An isoleucine on a strand of UPF0235 protein MmiHf6_16400, from Methanosarcinales, meets its binder through both side chain and backbone. That binder is a 124-residue nanobody. Nothing here comes from a binding experiment: every structure and outcome is predicted.

Target sequence: MPFEDALREKDGAVFIDLEVTPGSKVIQVPSGYNEWRKRIEIKITQAAQKGKANEQIIDEMSALFGISSSRISIENGMTSSKKTVKIEGINVSEIQKILEAKL

Starting binder: EVQLLESGGGEVQPGGSLRLSCAASGFTIDEYYISWYRQAPGKQREWVSYIRSSTNIRYAESVKGRFTISRDNAKNTLYLQMSSLRAEDTAVYYCAKLGGGGIIDLDNTAGAVWGQGTLVTVKP

Predicted starting complex, target first:
């Protein structure tokens, strides 16, 4: 599956590369896969400022994968639309199954 | 059955305050995007605010700084505290449970569950 190129597993955690559209009138997680950038696309409603988008991303990832938000963090791209999230307590094959059903 | 029941509307002077309530049944409000909308006479319904969590709240620009959305999870109830009210805030206010199929669109509310509305009138 092409979207698997956005996923990495390391040291018991999964890293997901995202392309984020903030300030949208739509919440859609995931909203697609960008094959050229190798990033899973998401749309969220919070603005890109004051960490609001990052908090919403963590909450939406928590809901999507059924993992406590305390196990989810933004590892790269805190101020960028190109972000990487780290998720503990789930393996890459579980994440792939959930994303495959949505993409 | 999912139901929403708004209350707290009434007449108020400009600059005044009101608190609207929306009692929810058939679902747990802290698990969904719950919103206030309003419809002024002769106008289309417009989005006012949503709450998903204490850190995920958004307001329409026209009400930012004057309205506060909140919820009481124990009572399964959504609130809208309105202050510094203006004549243009006169409308029927609706509570809505958004979503369906994993996509939430603030402007295209197909699949939303609506309350009956509560009238707010700001007098000159």
């Amino acid at each position: 599956m092409p979207f698997e190129d956005a996923l990495r597993e390391k040291d018991g955690a999964v890293f997901i590369d995202l392309e984020v559209t903030p300030g949208s009138k739509v919440i859609q997680v995931p909203s697609g896969y960008n094959e050229w950038r190798k990033r899973i696309e998401i749309k969220i409603t919070q603005a890109a400022q004051k960490g609001k988008a990052n908090e919403q991303i963590i909450d939406e990832m928590s809901a999507l994968f059924g993992i406590s938000s305390s196990r989810i963090s933004i590892e790269n791209g805190m101020t960028s639309s190109k972000k990487t999230v780290k998720i503990e307590g789930i393996n890459v094959s579980e994440i792939q199954k959930i994303l495959e059903a949505k993409l | 059955e999912v139901q929403l029941l708004e209350s707290g509307g009434g007449e108020v002077q400009p600059g005044g305050s009101l608190r609207l309530s929306c009692a929810a049944s058939g679902f747990t409000i802290d698990e969904y995007y719950i919103s206030w909308y309003r419809q002024a006479p002769g106008k289309q319904r417009e989005w006012v605010s949503y709450i998903r969590s204490s850190t995920n709240i958004r307001y329409a620009e026209s009400v930012k700084g004057r309205f506060t959305i909140s919820r009481d999870n124990a009572k399964n109830t959504l609130y809208l505290q309105m202050s510094s009210l203006r004549a243009e805030d006169t409308a029927v206010y609706y509570c809505a449970k958004l979503g369906g199929g994993g996509i939430i669109d603030l402007d295209n509310t197909a699949g939303a569950v609506w309350g009956q509305g509560t009238l707010v009138t700001v007098k000159p």

Numbering runs sequentially along each chain, with no antibody scheme. The binder's CDR3 loop lies along target K25 through Q28, including that isoleucine, I27. CDR1 reaches target I27, Q56 and E60, while CDR2 covers target T45 and Q46. Each step mutates the best design so far, the incumbent.

## Step 1: Y33→L and G102→F

Q: Binder Y33 rests on target I27 and hydrogen-bonds to Q56 and E60, while binder G102 grazes I27. How does Y33→L with G102→F stack up against the incumbent?

A: Far behind on predicted binding, with no reliable placement on the target. Leucine cannot supply tyrosine's hydrogen bonds and phenylalanine may crowd the loop, so either could be responsible.

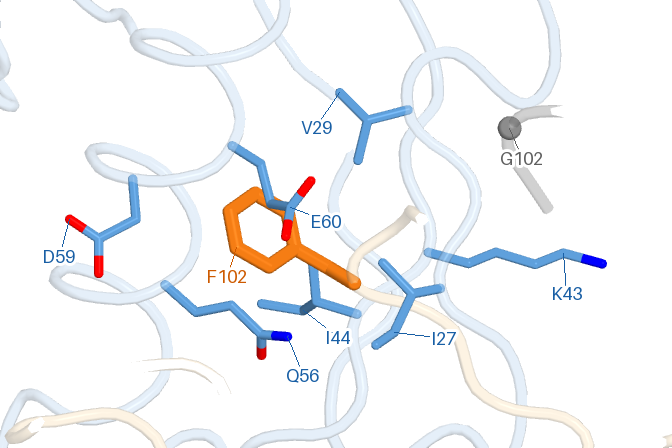
G102→F overlaid on the earlier pose near target I27, V29 and E60, with the old residue gray, the new orange and the target blue. These views use one predicted model apiece and draw its polar contacts as dashes; the text goes by what most predictions agree on, which may be fewer bonds.

## Step 2: Y33→M and Y50→H

Q: Binder Y33 bridges target I27, Q56 and E60. Binder Y50 leans on target T45 and hydrogen-bonds to it and Q46. What is the expected outcome of Y33→M with Y50→H?

A: Probably much diminished binding. No convincing complex emerges, perhaps because neither replacement reproduces tyrosine's ring and distant hydroxyl.

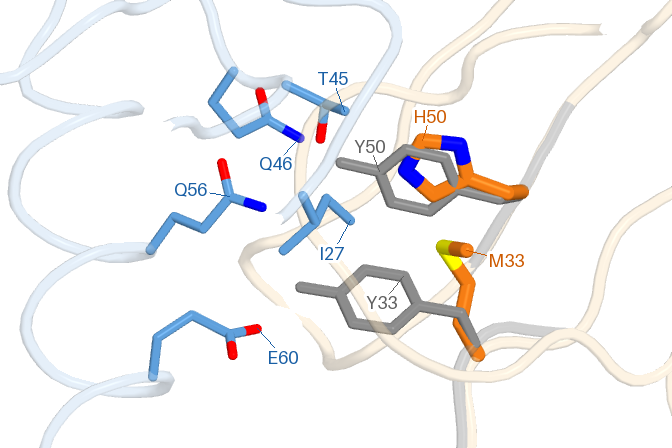
Y33→M and Y50→H overlaid on the earlier pose, beside target I27, T45, Q46, Q56 and E60.

## Step 3: Y50→T

Q: What happens to affinity when Y50→T alone replaces the binder's tyrosine at target T45 and Q46?

A: Predicted affinity falls sharply, and the binder's position becomes uncertain. Threonine keeps a hydroxyl but probably lacks the necessary reach and packing surface.

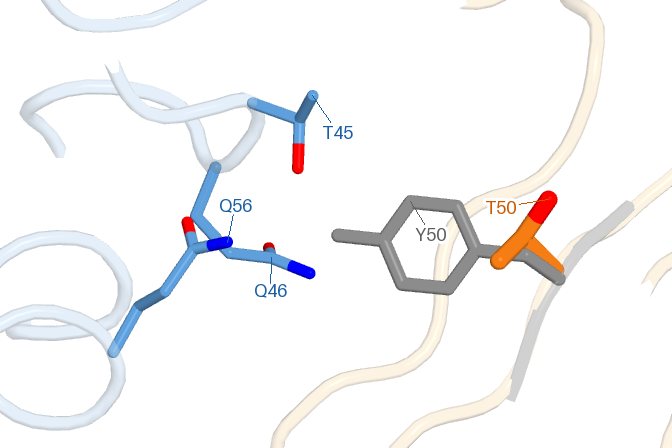
Y50→T overlaid on the earlier pose, near target T45, Q46 and Q56.

## Step 4: I103→N and D105→N

Q: Binder I103 sits against target Q28, and binder D105 against target V26. What is the impact of I103→N with D105→N?

A: Modelled binding strength increases, making this the incumbent. N103 only brushes target I27 and Q28, and N105 stays against V26. The backbone of binder G102 gains hydrogen bonds to target E60 and the V29 backbone. The loop may be settling into a better fit, though neither mutation can take sole credit.

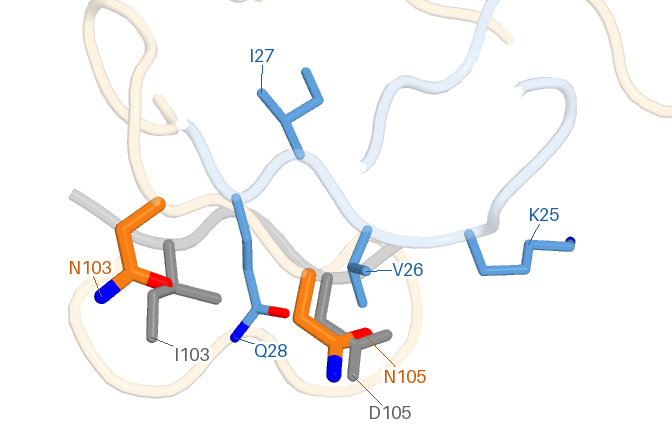
I103→N and D105→N alongside target K25, V26, I27 and Q28.

## Step 5: Y50→N and N56→S

Q: Binder Y50 engages target T45 and Q46, while binder N56 hydrogen-bonds to Q46 and lies against target Q56. Does Y50→N with N56→S make the binder less effective?

A: Yes, far less in the prediction, with no dependable binding arrangement. Both shorter side chains may fall short of target Q46, though losing the tyrosine could be enough.

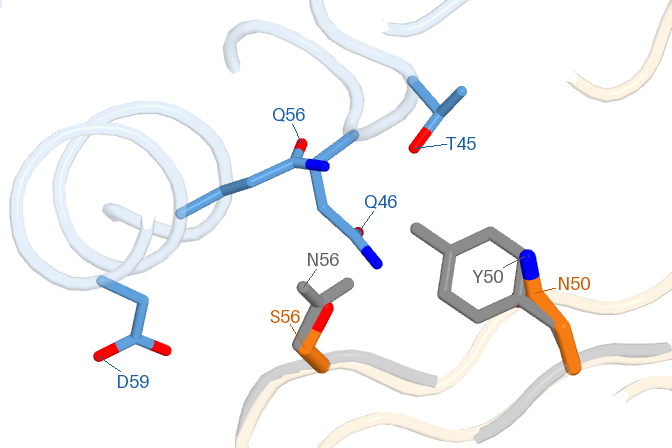
Y50→N and N56→S overlaid on the earlier pose, near target T45, Q46, Q56 and D59.

## Step 6: Y50→Q and G102→Q

Q: Binder Y50 holds target T45 and Q46, and binder G102 bonds through its backbone to target V29 and E60. So, Y50→Q with G102→Q: good idea or bad?

A: Bad; computed binding drops steeply, leaving no trustworthy pose. Glutamine probably cannot stand in for the ring, but the two mutations' effects are entangled.

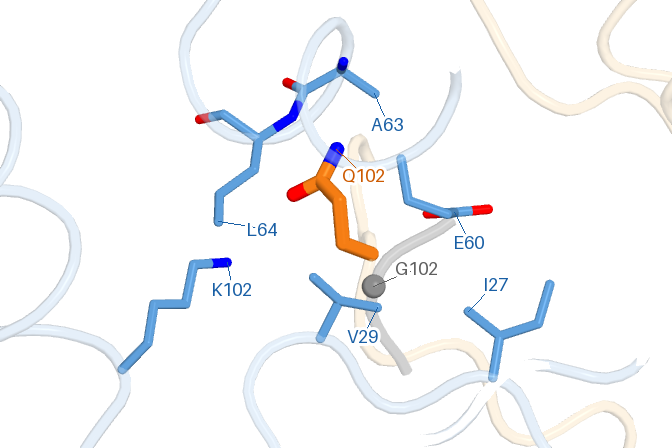
G102→Q amid target I27, V29, E60, A63 and L64.

## Step 7: G102→R

Q: G102→R alone gives a side chain to the binder glycine that bonds to target V29 and E60. How does it compare with the incumbent?

A: Far behind on predicted binding. R102 pairs with the backbones of target Q28 and V29 and touches L64, but the E60 bond disappears. Glycine's small size or flexibility probably matters more than the added contacts.

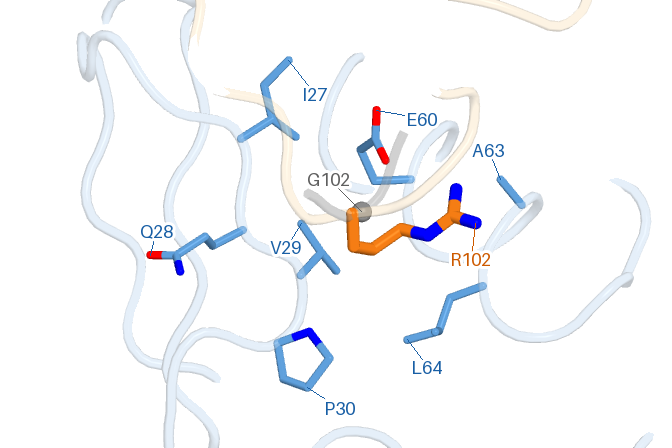
G102→R near target Q28, V29, E60 and L64.

## Step 8: I104→L

Q: Binder I104 meets target I27 through backbone hydrogen bonding and side-chain packing. What should we expect from I104→L?

A: Probably diminished binding. L104 keeps both interactions, so the contacts don't explain the loss. Isoleucine's branch near the backbone may better support a strand-like shape.

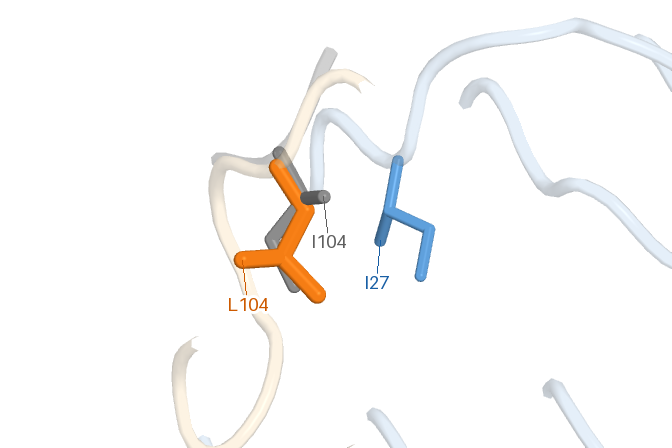
I104→L beside target I27.

## Step 9: N103→F and N105→G

Q: Binder N103 skims target I27 and Q28, and binder N105 rests on target V26. What happens to affinity with N103→F and N105→G?

A: Computed affinity plunges, and no clear docking emerges. Glycine may loosen the loop and give up the V26 contact, or phenylalanine may fit poorly.

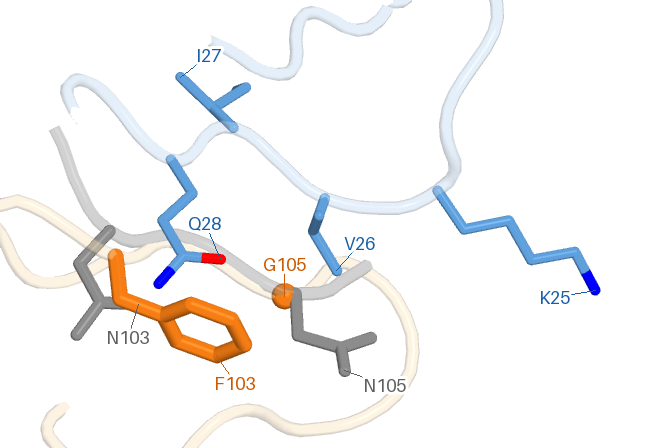
N103→F and N105→G along target K25 through Q28.

## Step 10: G101→S

Q: Binder G101 makes only glancing contact with target E60. How does G101→S affect binding strength?

A: Predicted strength increases, and this variant becomes the incumbent. S101 lightly touches target E60 and A63, too little to explain the gain.

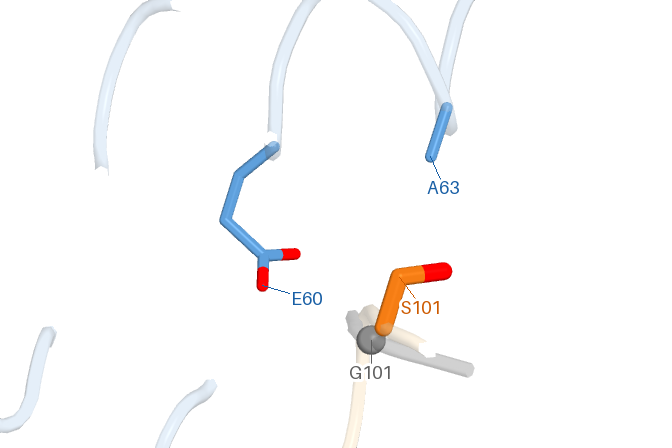
G101→S beside target E60 and A63.

## Step 11: G100→K

Q: Binder G100 has no consistent contact with the target. Does G100→K make the binder less effective?

A: No, it is predicted to be about equally effective, so the incumbent stays. Lysine finds no lasting partner either, which probably explains the indifference.

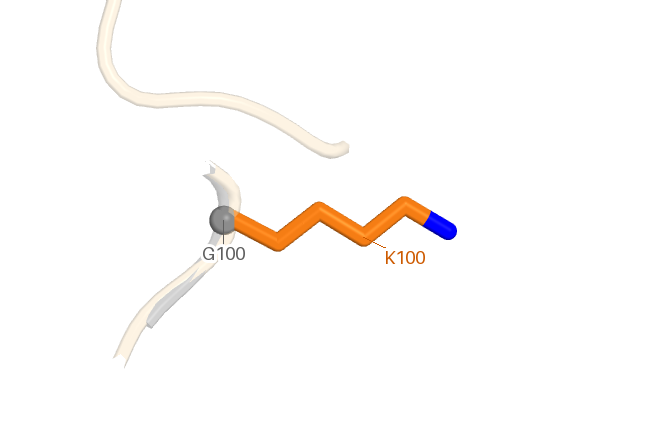
G100→K, with no target residue close enough to draw.

## Step 12: R58→N and S101→G

Q: Binder R58 hydrogen-bonds to the backbones of target S24 and T45 and presses against T45. Binder S101 grazes target E60 and A63. R58→N with S101→G: good idea or bad?

A: Good; predicted affinity rises, giving a new incumbent. N58 keeps only the T45 backbone bond. Binder S53 gains a hydrogen bond to target D59, while target K25 loses its packing with binder L106 and its salt bridge with binder D107.

Because S101→G undoes step 10, only R58→N separates this design from the lower-ranked one of step 4. The shorter side chain may let CDR2 sit better against the target's helix.

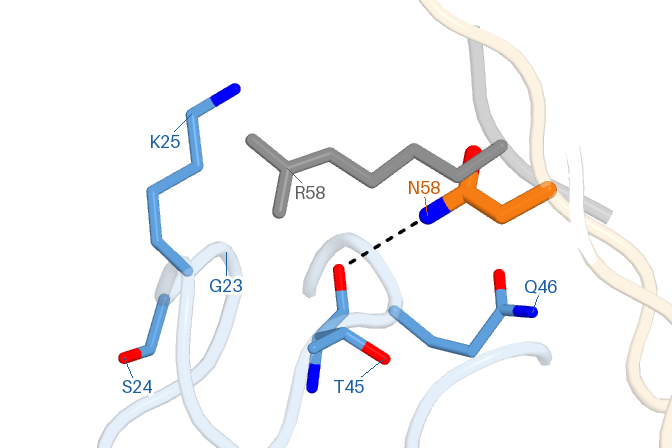
R58→N near target S24, K25, T45 and Q46.

## Step 13: I57→S and N58→Y

Q: The backbone of binder I57 bonds to target Q46, and binder N58 bonds to the target's T45 backbone. How does I57→S with N58→Y stack up?

A: Far behind the incumbent in modelled binding, without a credible pose. Tyrosine may be too bulky here, or serine may support CDR2 less well.

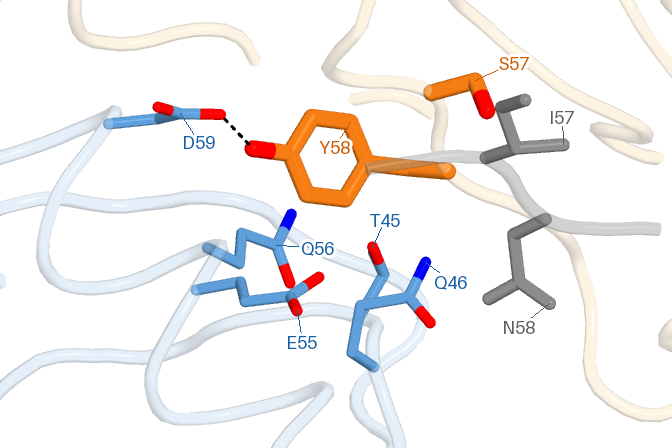
I57→S and N58→Y near target T45, Q46, E55, Q56 and D59.

## Step 14: N103→R

Q: Binder N103 now just brushes target I27. What is the expected outcome of N103→R?

A: Probably unchanged binding, and the incumbent stays. Arginine only skims target I27 and Q28, suggesting room for different polar side chains.

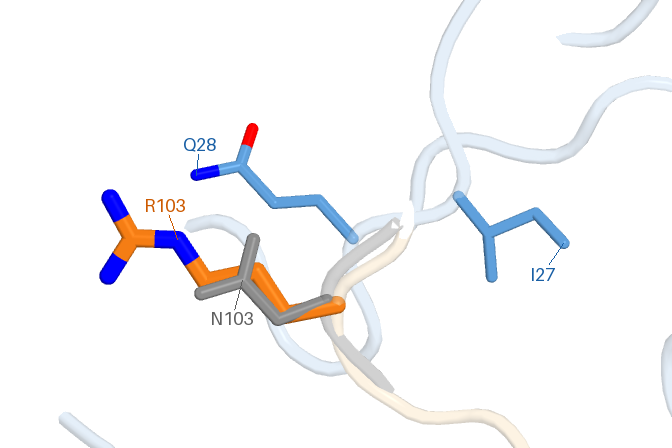
N103→R beside target I27 and Q28.

## Step 15: N105→Q

Q: Binder N105 nestles against target V26. What happens to affinity with N105→Q?

A: Predicted affinity falls. Q105 still meets V26, so the contacts offer no explanation, though the extra length may fit less neatly.

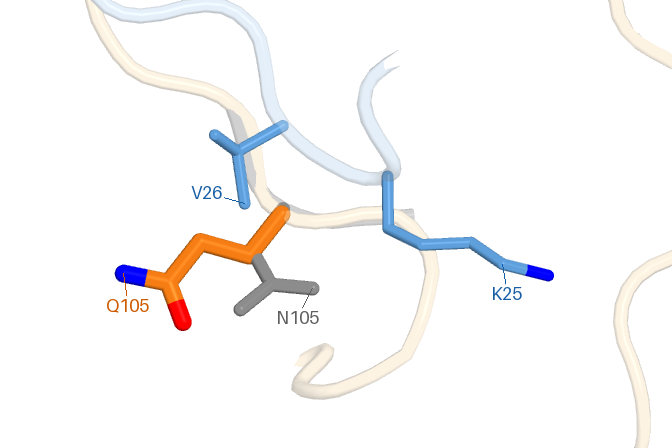
N105→Q beside target K25 and V26.

## Step 16: Y33→R and D107→P

Q: Binder Y33 still spans target I27, Q56 and E60, while binder D107 hardly reaches target K25. What is the impact of Y33→R with D107→P?

A: Computed binding strength decreases greatly, and the complex has no reliable geometry. Arginine may cover I27 poorly, or proline may distort CDR3.

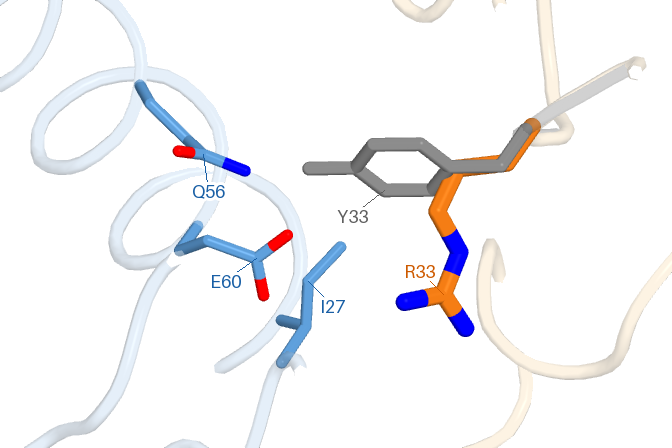
Y33→R overlaid on the earlier pose, near target I27, Q56 and E60.

## What this target wants

The best design comes from step 12. It carries R58→N, I103→N and D105→N, has a confidently modelled interface, and ranks far above the start in predicted binding.

Final binder: EVQLLESGGGEVQPGGSLRLSCAASGFTIDEYYISWYRQAPGKQREWVSYIRSSTNINYAESVKGRFTISRDNAKNTLYLQMSSLRAEDTAVYYCAKLGGGGNINLDNTAGAVWGQGTLVTVKP

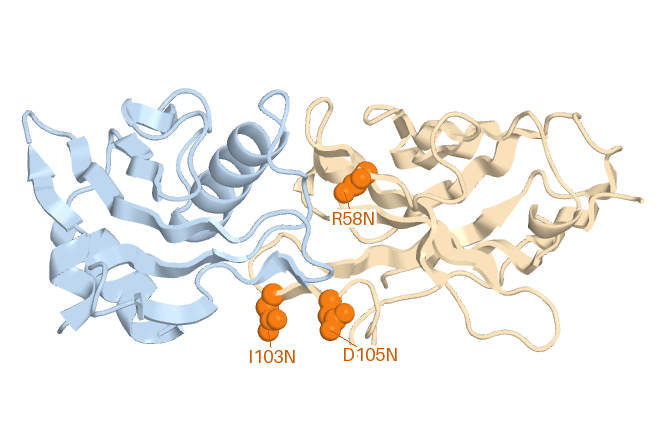
The final complex, with the target pale blue, the binder pale orange and side chains that differ from the start as orange spheres.

The predictions favor a CDR3 that pairs backbone to backbone with the target: binder G102 with V29, I104 with I27, and L106 with K25. They prefer glycine at binder position 102, isoleucine over leucine at 104, and asparagine over glutamine at 105. Position 103 accepts asparagine or arginine, and 100 tolerates lysine.

Around target T45 and Q46, they favor tyrosine at binder position 50 and a compact asparagine at 58, with the binder's polar S53 and N56 reaching target D59. Binder Y33, which links the target's strand and helix, also looks worth keeping, although it is only ever changed alongside another residue.

The changes to avoid, on these predictions, are replacing either tyrosine and putting bulk at binder position 102.